Engineer: This site on a transcriptional regulatory protein from Dictyoglomus mixes exposed hydrophobic side chains with charges of both signs. How does an antibody Fv cover the greasy parts without leaving charged groups buried and unpaired?

The target sequence is: MKKILIVEDEQNVRGLIKETLEFLNKYEIHEAGTGKEALEKIKELNPDLVILDIMLPDIDGYTICEQIKEDPSLNSLVLILTARSSDLDKRVGYSMGADDYMTKPFGLADLITRVENLLGE

The starting Fv is: VH: QVQLVESGPEMRKPGESLKISCKTSGYDFSEYLIAWVRQLPGKGLQWMGIISDDGSFKRYHPSVQGHVTMSTDSSLTTAYLQWSSLKASDTGIYYCARNKGEYSDIRTLESWGQGTLVTVSS VL: DIQLTQSPDSLAVSLGERATINCKSSQSLYFKAHKRDELAWYQHKSGQPPKLLFFWASTRASGVSDRFSGSGSGTDFTLTIDNLQAEDVALYYCQHWRLMIANFGQGTKLEIK

Backbone model:
């Protein structure tokens, strides 16, 4: 079963993403509310996908994305989820190694489609 | 034609504030980042940091973090570098530069300003 | 923190001959997500701003003479200037952009012998 880590500081948004993906009965879902917690869980779990908010309280998501992609022991895909929607913001995300980029506000069906595309569904 | 035009030479005393500018033209300011690179006496080039058009993405080199502030004004297509309290060790030439804009290479610097000489002495 | 060490610190080369400048990084500059070595070379002439020569170690920037070449991978990189001309007198820097920070090497001064 593929492992997904949701990194989002807003508890209601994080919970909604978790419930949506758990409903599919395809994935093992994990959560982090801070960048530090995310890095710990990434090391522990080596998740197949990290859904990553850029705007975290302690460590920005771009830094986390680059750290994941710099670590040769990790094979995680990264879906960035952010309120920043400019072409430049997307180029920054992809420059850090992101595999896909999604903007807030977002549709749950769009989220499911992107997750399935990344994980080979 | 891409141009980055920096503000003129500055002379200050330690403890004074300063804000220098980098006025850009000839490209879409919202599509690129601006970096600051300095050359200190007897030392080579030092990357100071990089900032997006609206400041939503910023990175400072640890050696200048907390000492300088980068900012932008998109309506003026201008980037700024600012000190609240200059040190004598800040004396040097300060360049602004625009990145290449390639999808995977936002930190390689292609277009440069002429440099701003900042002198800080008692 | 990834450090870049250039060698030599300075060199003098006769007109028409080859200059070779090395850059060694403390860690590999290969970025797996991009499948590239994230290293650039710059030329800095007195009284002018720096000029980009190469990015991704060996990819020539626009307007750079064919006399220049960039090579290497991982931790060892080389800038080569063939058929040296007087206008090539400058400081040369390698630069990486890994781990959210960009650092320059200490620079190499190239002079005419």
């Amino acid at each position: 079963m593929k492992k997904i880590l949701i990194v989002e500081d807003e508890q209601n948004v994080r919970g909604l993403i978790k419930e949506t993906l758990e409903f599919l009965n395809k994935y093992e879902i994990h959560e982090a509310g801070t960048g530090k917690e995310a890095l710990e869980k990434i090391k522990e779990l080596n998740p197949d996908l990290v859904i990553l908010d850029i705007m975290l309280p302690d460590i920005d998501g771009y830094t986390i994305c680059e750290q994941i992609k710099e670590d040769p022991s990790l094979n995680s895909l990264v879906l960035i989820l952010t309120a920043r929607s400019s072409d430049l913001d997307k180029r920054v995300g992809y420059s850090m190694g992101a595999d896909d980029y999604m903007t807030k506000p977002f549709g749950l069906a769009d989220l499911i489609t992107r997750v399935e595309n990344l994980l080979g569904e | 034609q891409v141009q980055l035009v920096e503000s003129g030479p500055e002379m200050r005393k330690p403890g004074e504030s300063l804000k220098i500018s980098c006025k850009t033209s000839g490209y879409d300011f919202s599509e690129y980042l601006i970096a600051w690179v300095r050359q200190l006496p007897g030392k080579g080039l030092q990357w100071m940091g990089i900032i997006s058009d609206d400041g939503s993405f910023k990175r400072y080199h640890p050696s200048v973090q907390g000492h300088v502030t980068m900012s932008t004004d998109s309506s003026l297509t201008t980037a700024y570098l600012q000190w609240s309290s200059l040190k004598a060790s800040d004396t040097g030439i300060y360049y602004c530069a625009r990145n290449k804009g390639e999808y995977s290479d936002i930190r390689t610097l292609e277009s440069w300003g002429q440099g701003t000489l900042v002198t800080v002495s008692s | 923190d990834i450090q870049l060490t250039q060698s030599p610190d300075s060199l003098a080369v006769s007109l028409g001959e080859r200059a070779t400048i090395n850059c060694k990084s403390s860690q590999s500059l290969y970025f797996k997500a991009h499948k590239r070595d994230e290293l650039a070379w710059y030329q800095h002439k007195s009284g002018q701003p720096p000029k980009l020569l190469f990015f991704w170690a060996s990819t020539r920037a626009s307007g750079v003479s064919d006399r220049f070449s960039g090579s290497g991978s991982g931790t060892d990189f080389t800038l080569t200037i063939d058929n040296l001309q007087a206008e090539d007198v400058a400081l040369y820097y390698c630069q990486h952009w890994r781990l959210m920070i960009a650092n320059f090497g200490q620079g190499t001064k190239l002079e005419i012998k």

Analyst: All structures and outcomes here are predicted by a model, and none is measured. Numbering runs sequentially along each chain, without an antibody scheme. Each round is compared with the parent, the best design so far.

Engineer: What does light-chain A33->E do in CDR-L1?

Analyst: It brings a predicted loss. Glutamate lies against target K69 as alanine does, without forming a salt bridge. Light-chain F31 loses target M96, and light-chain L99 its backbone hydrogen bond to target E66, so the larger, charged residue may unsettle its neighbours.

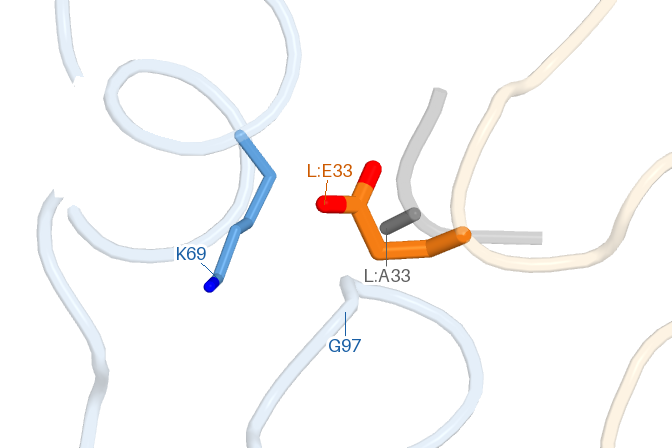
Light-chain A33->E beside target K69 and G97, with the old side chain gray, the new one orange and target residues blue. Each close-up shows one of several predicted models, with close polar atoms joined by dashes; some don't hold up in repeat predictions, and the text doesn't count them.

Engineer: And light-chain L99->I, in CDR-L3?

Analyst: The prediction is essentially unchanged, so the parent stays. Leucine rests on target E70 and makes a backbone hydrogen bond to target E66. Isoleucine only grazes both, suggesting those contacts are dispensable.

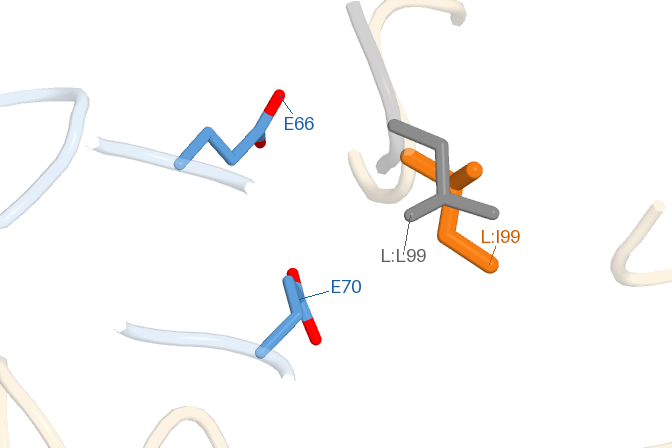
Light-chain L99->I with target E66 and E70.

Engineer: What about heavy-chain S52->D in CDR-H2 with light-chain R98->G in CDR-L3?

Analyst: The modelled interface deteriorates. Where serine skims target L88, aspartate pairs with target R84 but sits near the like-charged target D89, and heavy-chain D54 loses its own bridge to R84. Glycine gives up the salt bridge to target E70, while light-chain E38 ends up near target E66. Crowded acids may be responsible, though neither edit is isolated.

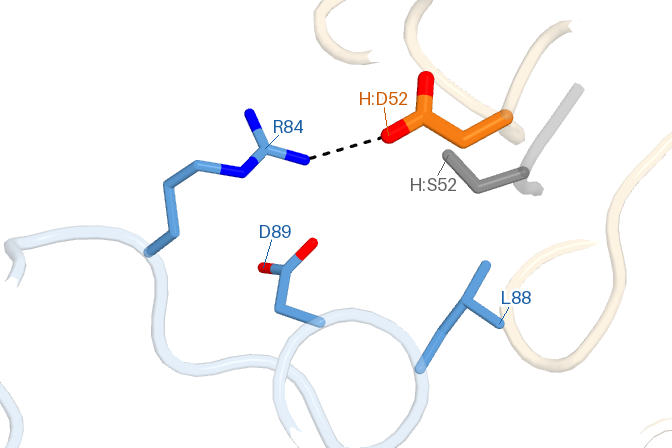
Heavy-chain S52->D among target R84, L88 and D89.

Engineer: Suppose heavy-chain S52->N comes with heavy-chain S104->R in CDR-H3.

Analyst: The calculation is indifferent, and neither is kept. Asparagine stays marginal, brushing target R84 and L88. Arginine settles against target Y94, where serine only skims target S95, but the pair shows no net benefit.

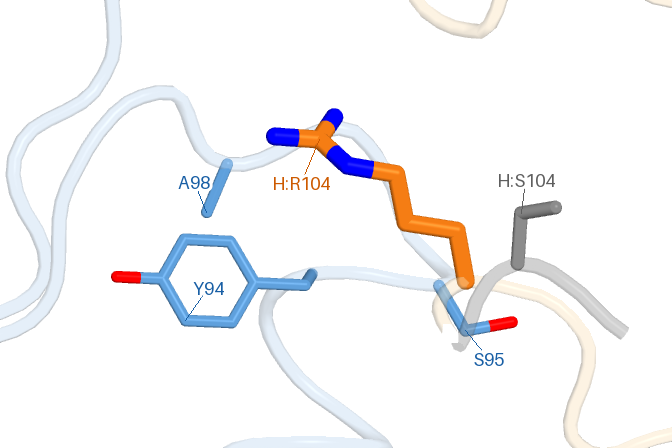
Heavy-chain S104->R near target Y94, S95 and A98.

Engineer: How do heavy-chain D53->S and D54->Q fare in CDR-H2?

Analyst: They come out level with the parent, which stays. Position 53 remains in faint contact with target L88. Glutamine drops the salt bridge to target R84, and heavy-chain S56 loses its hydrogen bond there too. Those links may be worth little, as is common when water competes for them.

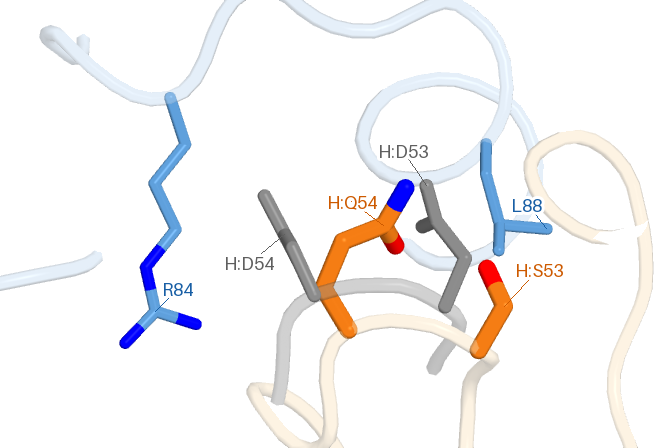
Heavy-chain D53->S and D54->Q with target R84 and L88.

Engineer: In the same loop, what of heavy-chain D54->N with R59->L?

Analyst: Together they are predicted to diminish binding. The respective salt bridges to target R84 and D60 vanish, along with the heavy-chain S56 hydrogen bond, and neither new residue finds a steady partner. Since the previous round tolerates losing the R84 links, removing the arginine is the likelier cause.

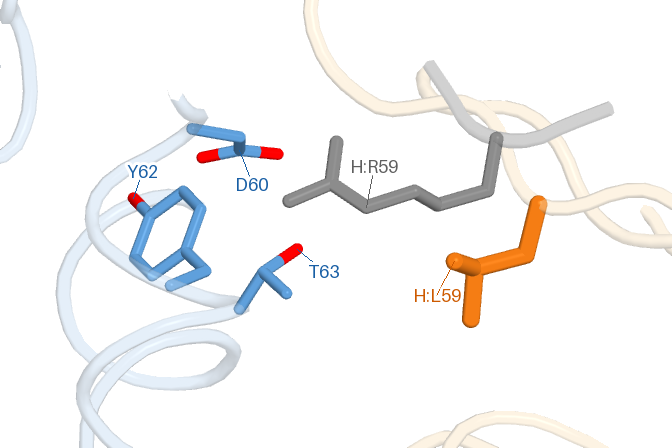
Heavy-chain R59->L beside target D60, Y62 and T63.

Engineer: What happens with heavy-chain S30->G in CDR-H1?

Analyst: Predicted binding holds steady, and the edit is not kept. Both residues scarcely reach target L88. The light-chain L99 backbone bond to target E66 disappears, again without evident cost.

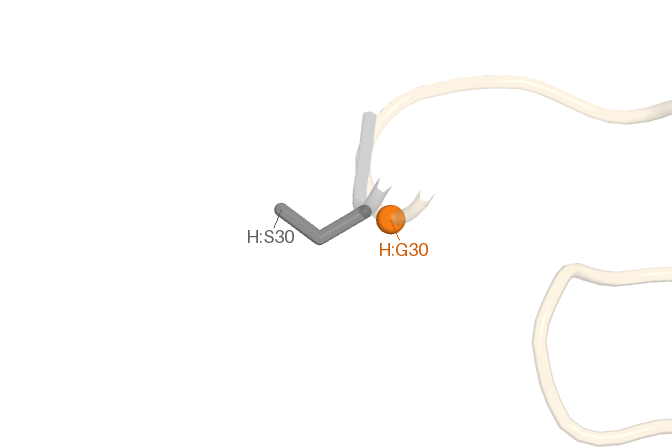
Heavy-chain S30->G, with no target residue near enough to draw.

Engineer: And heavy-chain L33->D, further along that loop?

Analyst: That is a large predicted loss. Leucine makes a hydrophobic contact with target L88, whereas the aspartate variant cannot be placed reliably. Its contacts are therefore unknown, but stripping water from a charge beside a nonpolar side chain is plausibly expensive.

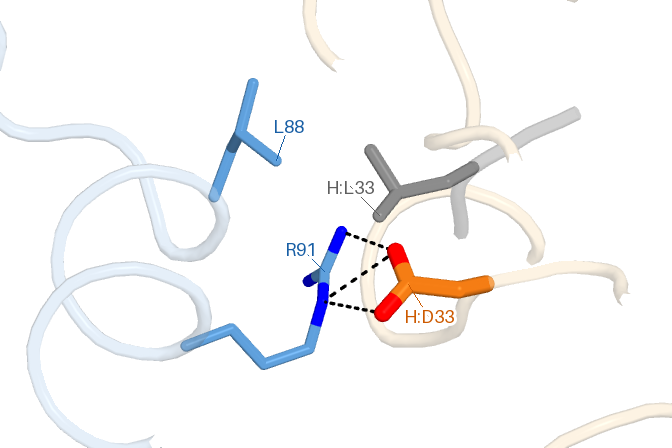
Heavy-chain L33->D with target L88 and R91.

Engineer: What do heavy-chain E102->D and S104->R do together in CDR-H3?

Analyst: The modelled interface improves, and this becomes the parent. The contacts do not explain why. Neither acid at 102 holds the target steadily, and arginine merely brushes target Y94, S95 and A98, where serine brushes S95. S104->R also appears in an earlier neutral pair, but neither edit is tried alone, so the credit stays with the combination.

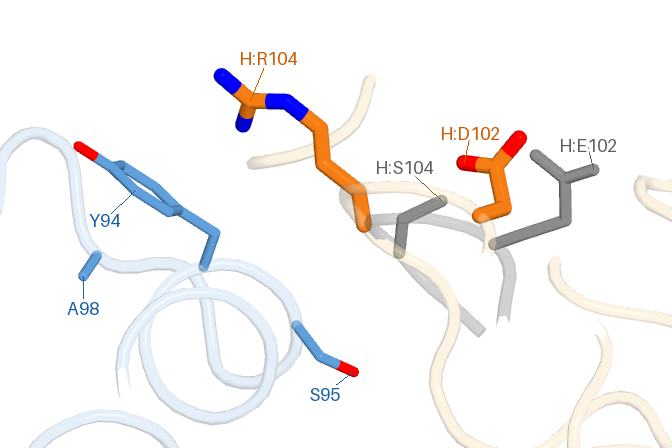
Heavy-chain E102->D and S104->R with target Y94, S95 and A98.

Engineer: Back in CDR-H1, how about heavy-chain L33->Y?

Analyst: It is strongly disfavored by the calculation. Leucine's contact with target L88 gives way to a complex with no trustworthy arrangement. Tyrosine offers nonpolar surface, but its ring and hydroxyl may be too bulky or too polar here.

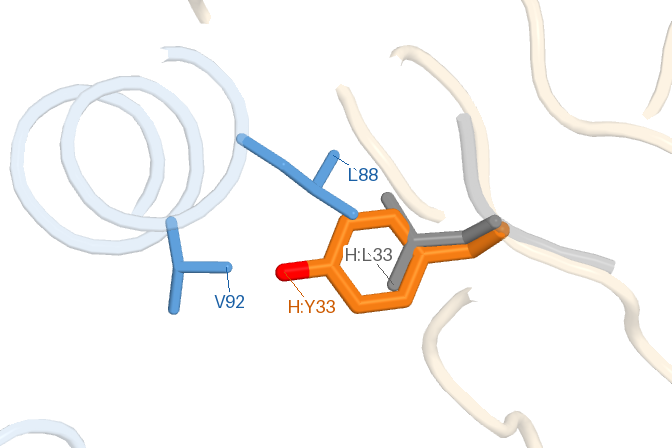
Heavy-chain L33->Y beside target L88 and V92.

Engineer: And heavy-chain L33->V?

Analyst: There is no appreciable predicted change, so leucine stays. Valine preserves the contact with target L88. Taken with aspartate and tyrosine, this suggests the position needs a modestly sized aliphatic side chain.

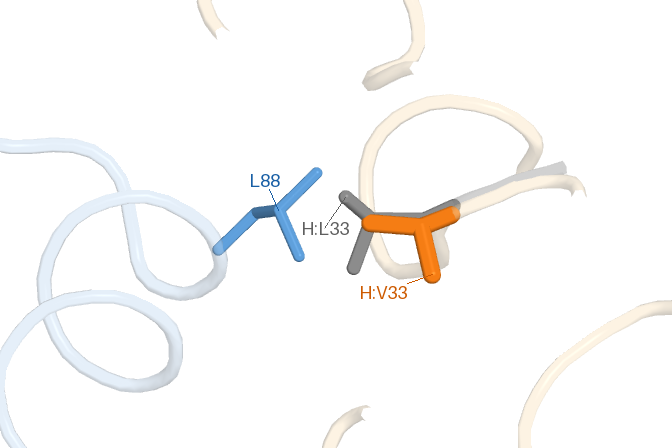
Heavy-chain L33->V beside target L88.

Engineer: What follows from light-chain H34->N in CDR-L1 with light-chain L99->N in CDR-L3?

Analyst: The pair is predicted to diminish binding. Histidine bonds to the target Y94 backbone and leans on target S95, while its replacement only bonds to the S95 backbone. Position 99 trades its packing on target E70 and its bond to target E66 for a backbone hydrogen bond to E70. Heavy-chain R104 gains packing and a hydrogen bond at target Y94, and heavy-chain D54 loses its bridge. Perhaps small amides cover this surface less well, though the blame cannot be divided.

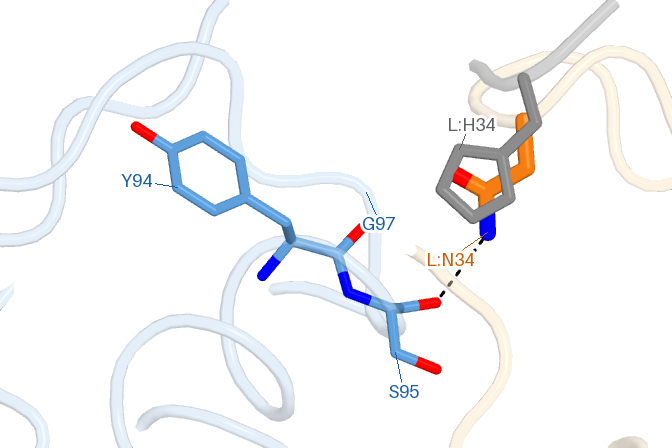
Light-chain H34->N with target Y94, S95 and G97.

Engineer: Take heavy-chain Y103->V in CDR-H3 with light-chain A33->V in CDR-L1.

Analyst: The modelled interface deteriorates. Tyrosine lies against target Y94, but its replacement only grazes target R91. The light-chain valine keeps alanine's contacts with target K69 and G97, while heavy-chain R107 loses its salt bridge to target E66. The missing aromatic contact and bridge are plausible causes, but either edit could contribute.

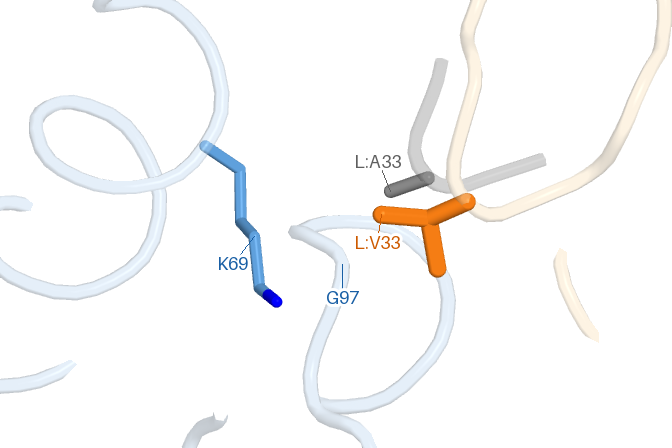
Light-chain A33->V beside target K69 and G97.

Engineer: What does heavy-chain S30->Y do in CDR-H1?

Analyst: It is neutral in the calculation and is set aside. Tyrosine, like serine, hardly reaches target L88, and light-chain F31 loses its packing on target E70. With glycine also tolerated, this position looks peripheral.

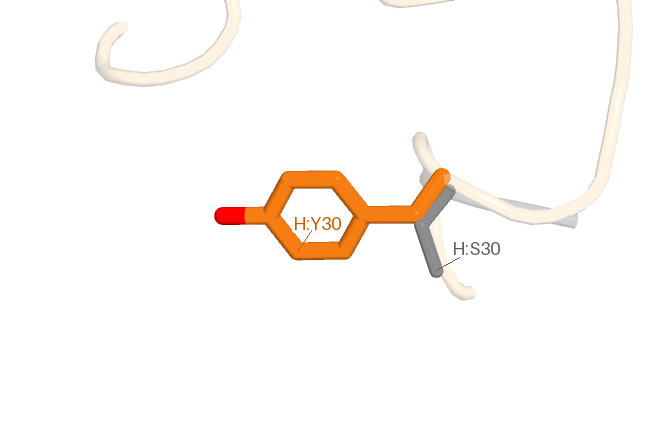
Heavy-chain S30->Y, with no target residue close enough to show.

Engineer: How does heavy-chain R59->N fare in CDR-H2?

Analyst: The result is a predicted loss. Arginine forms a salt bridge with target D60 and a hydrogen bond with target T63, and asparagine holds neither. At target R84, heavy-chain S56 gains a backbone hydrogen bond as heavy-chain D54 loses its bridge. This single edit agrees with the earlier pair containing leucine here: arginine's reach and charge both appear useful.

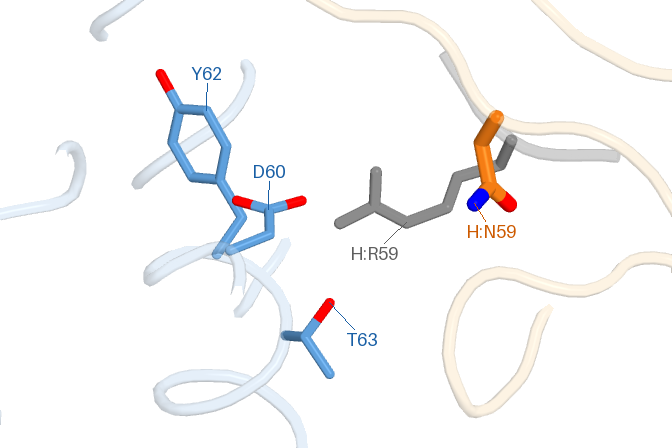
Heavy-chain R59->N beside target D60, Y62 and T63.

Engineer: And heavy-chain N99->D, in CDR-H3?

Analyst: It is predicted to boost binding and is carried forward. Asparagine has no steady target contact, whereas the similarly sized aspartate forms a salt bridge with target R91. Heavy-chain D102 and D105 gain backbone hydrogen bonds to that arginine, while heavy-chain E31 gives up its bridge to it. The added charge seems to draw R91 into a fuller network within CDR-H3.

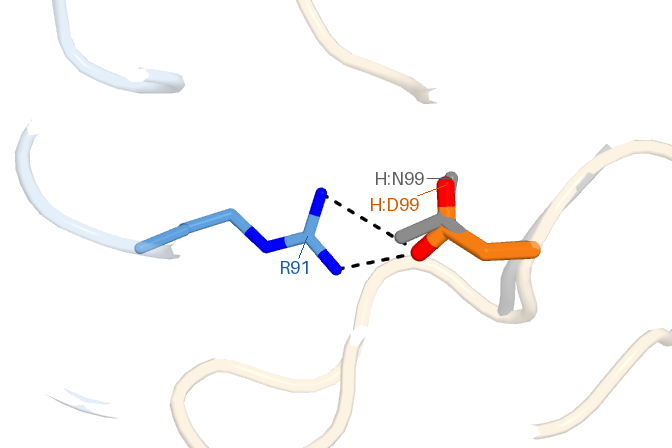
Heavy-chain N99->D with target R91.

Engineer: Which design comes out best overall?

Analyst: The one carrying heavy-chain N99->D, E102->D and S104->R. It shows a large predicted gain over the start, with moderate confidence in the modelled interface.

Its sequence is: VH: QVQLVESGPEMRKPGESLKISCKTSGYDFSEYLIAWVRQLPGKGLQWMGIISDDGSFKRYHPSVQGHVTMSTDSSLTTAYLQWSSLKASDTGIYYCARDKGDYRDIRTLESWGQGTLVTVSS VL: DIQLTQSPDSLAVSLGERATINCKSSQSLYFKAHKRDELAWYQHKSGQPPKLLFFWASTRASGVSDRFSGSGSGTDFTLTIDNLQAEDVALYYCQHWRLMIANFGQGTKLEIK

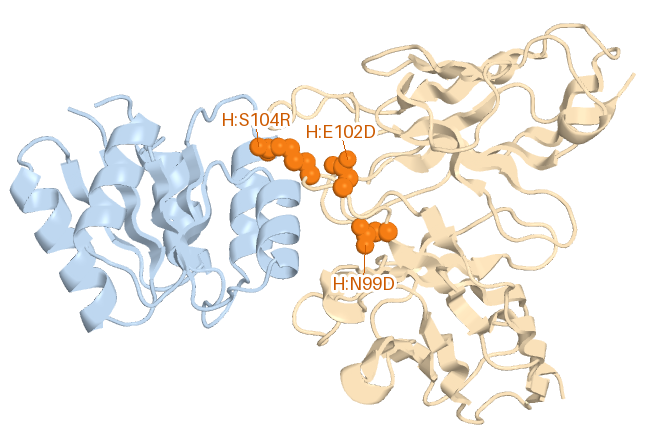
The whole final complex, with the target pale blue, the binder pale orange and side chains that differ from the start as orange spheres.

Engineer: So what does this target want from a binder?

Analyst: The predictions favor nonpolar cover for its helices. Heavy-chain 33 is the most sensitive position tested, accepting leucine or valine against target L88. Heavy-chain F57 covers target Y62, V92 and M96, joined on this face by heavy-chain I106 and light-chain F31 and M100, though none of these is edited.

Around that cover, they favor well-placed opposite charges: aspartate at heavy-chain 99 for target R91, and arginine at heavy-chain 59 for target D60. Paired edits give weaker support for keeping light-chain R98 at target E70, heavy-chain R107 at target E66, and heavy-chain Y103 and light-chain H34 around target Y94. Heavy-chain D102 and R104 are favored together, for unclear reasons.

The calculation tolerates change at heavy-chain 30 and loss of the links to target R84. It argues against acids at light-chain 33 or, tentatively, heavy-chain 52, against shorter neutral residues at heavy-chain 59, and most strongly against an acid or a bulky aromatic at heavy-chain 33.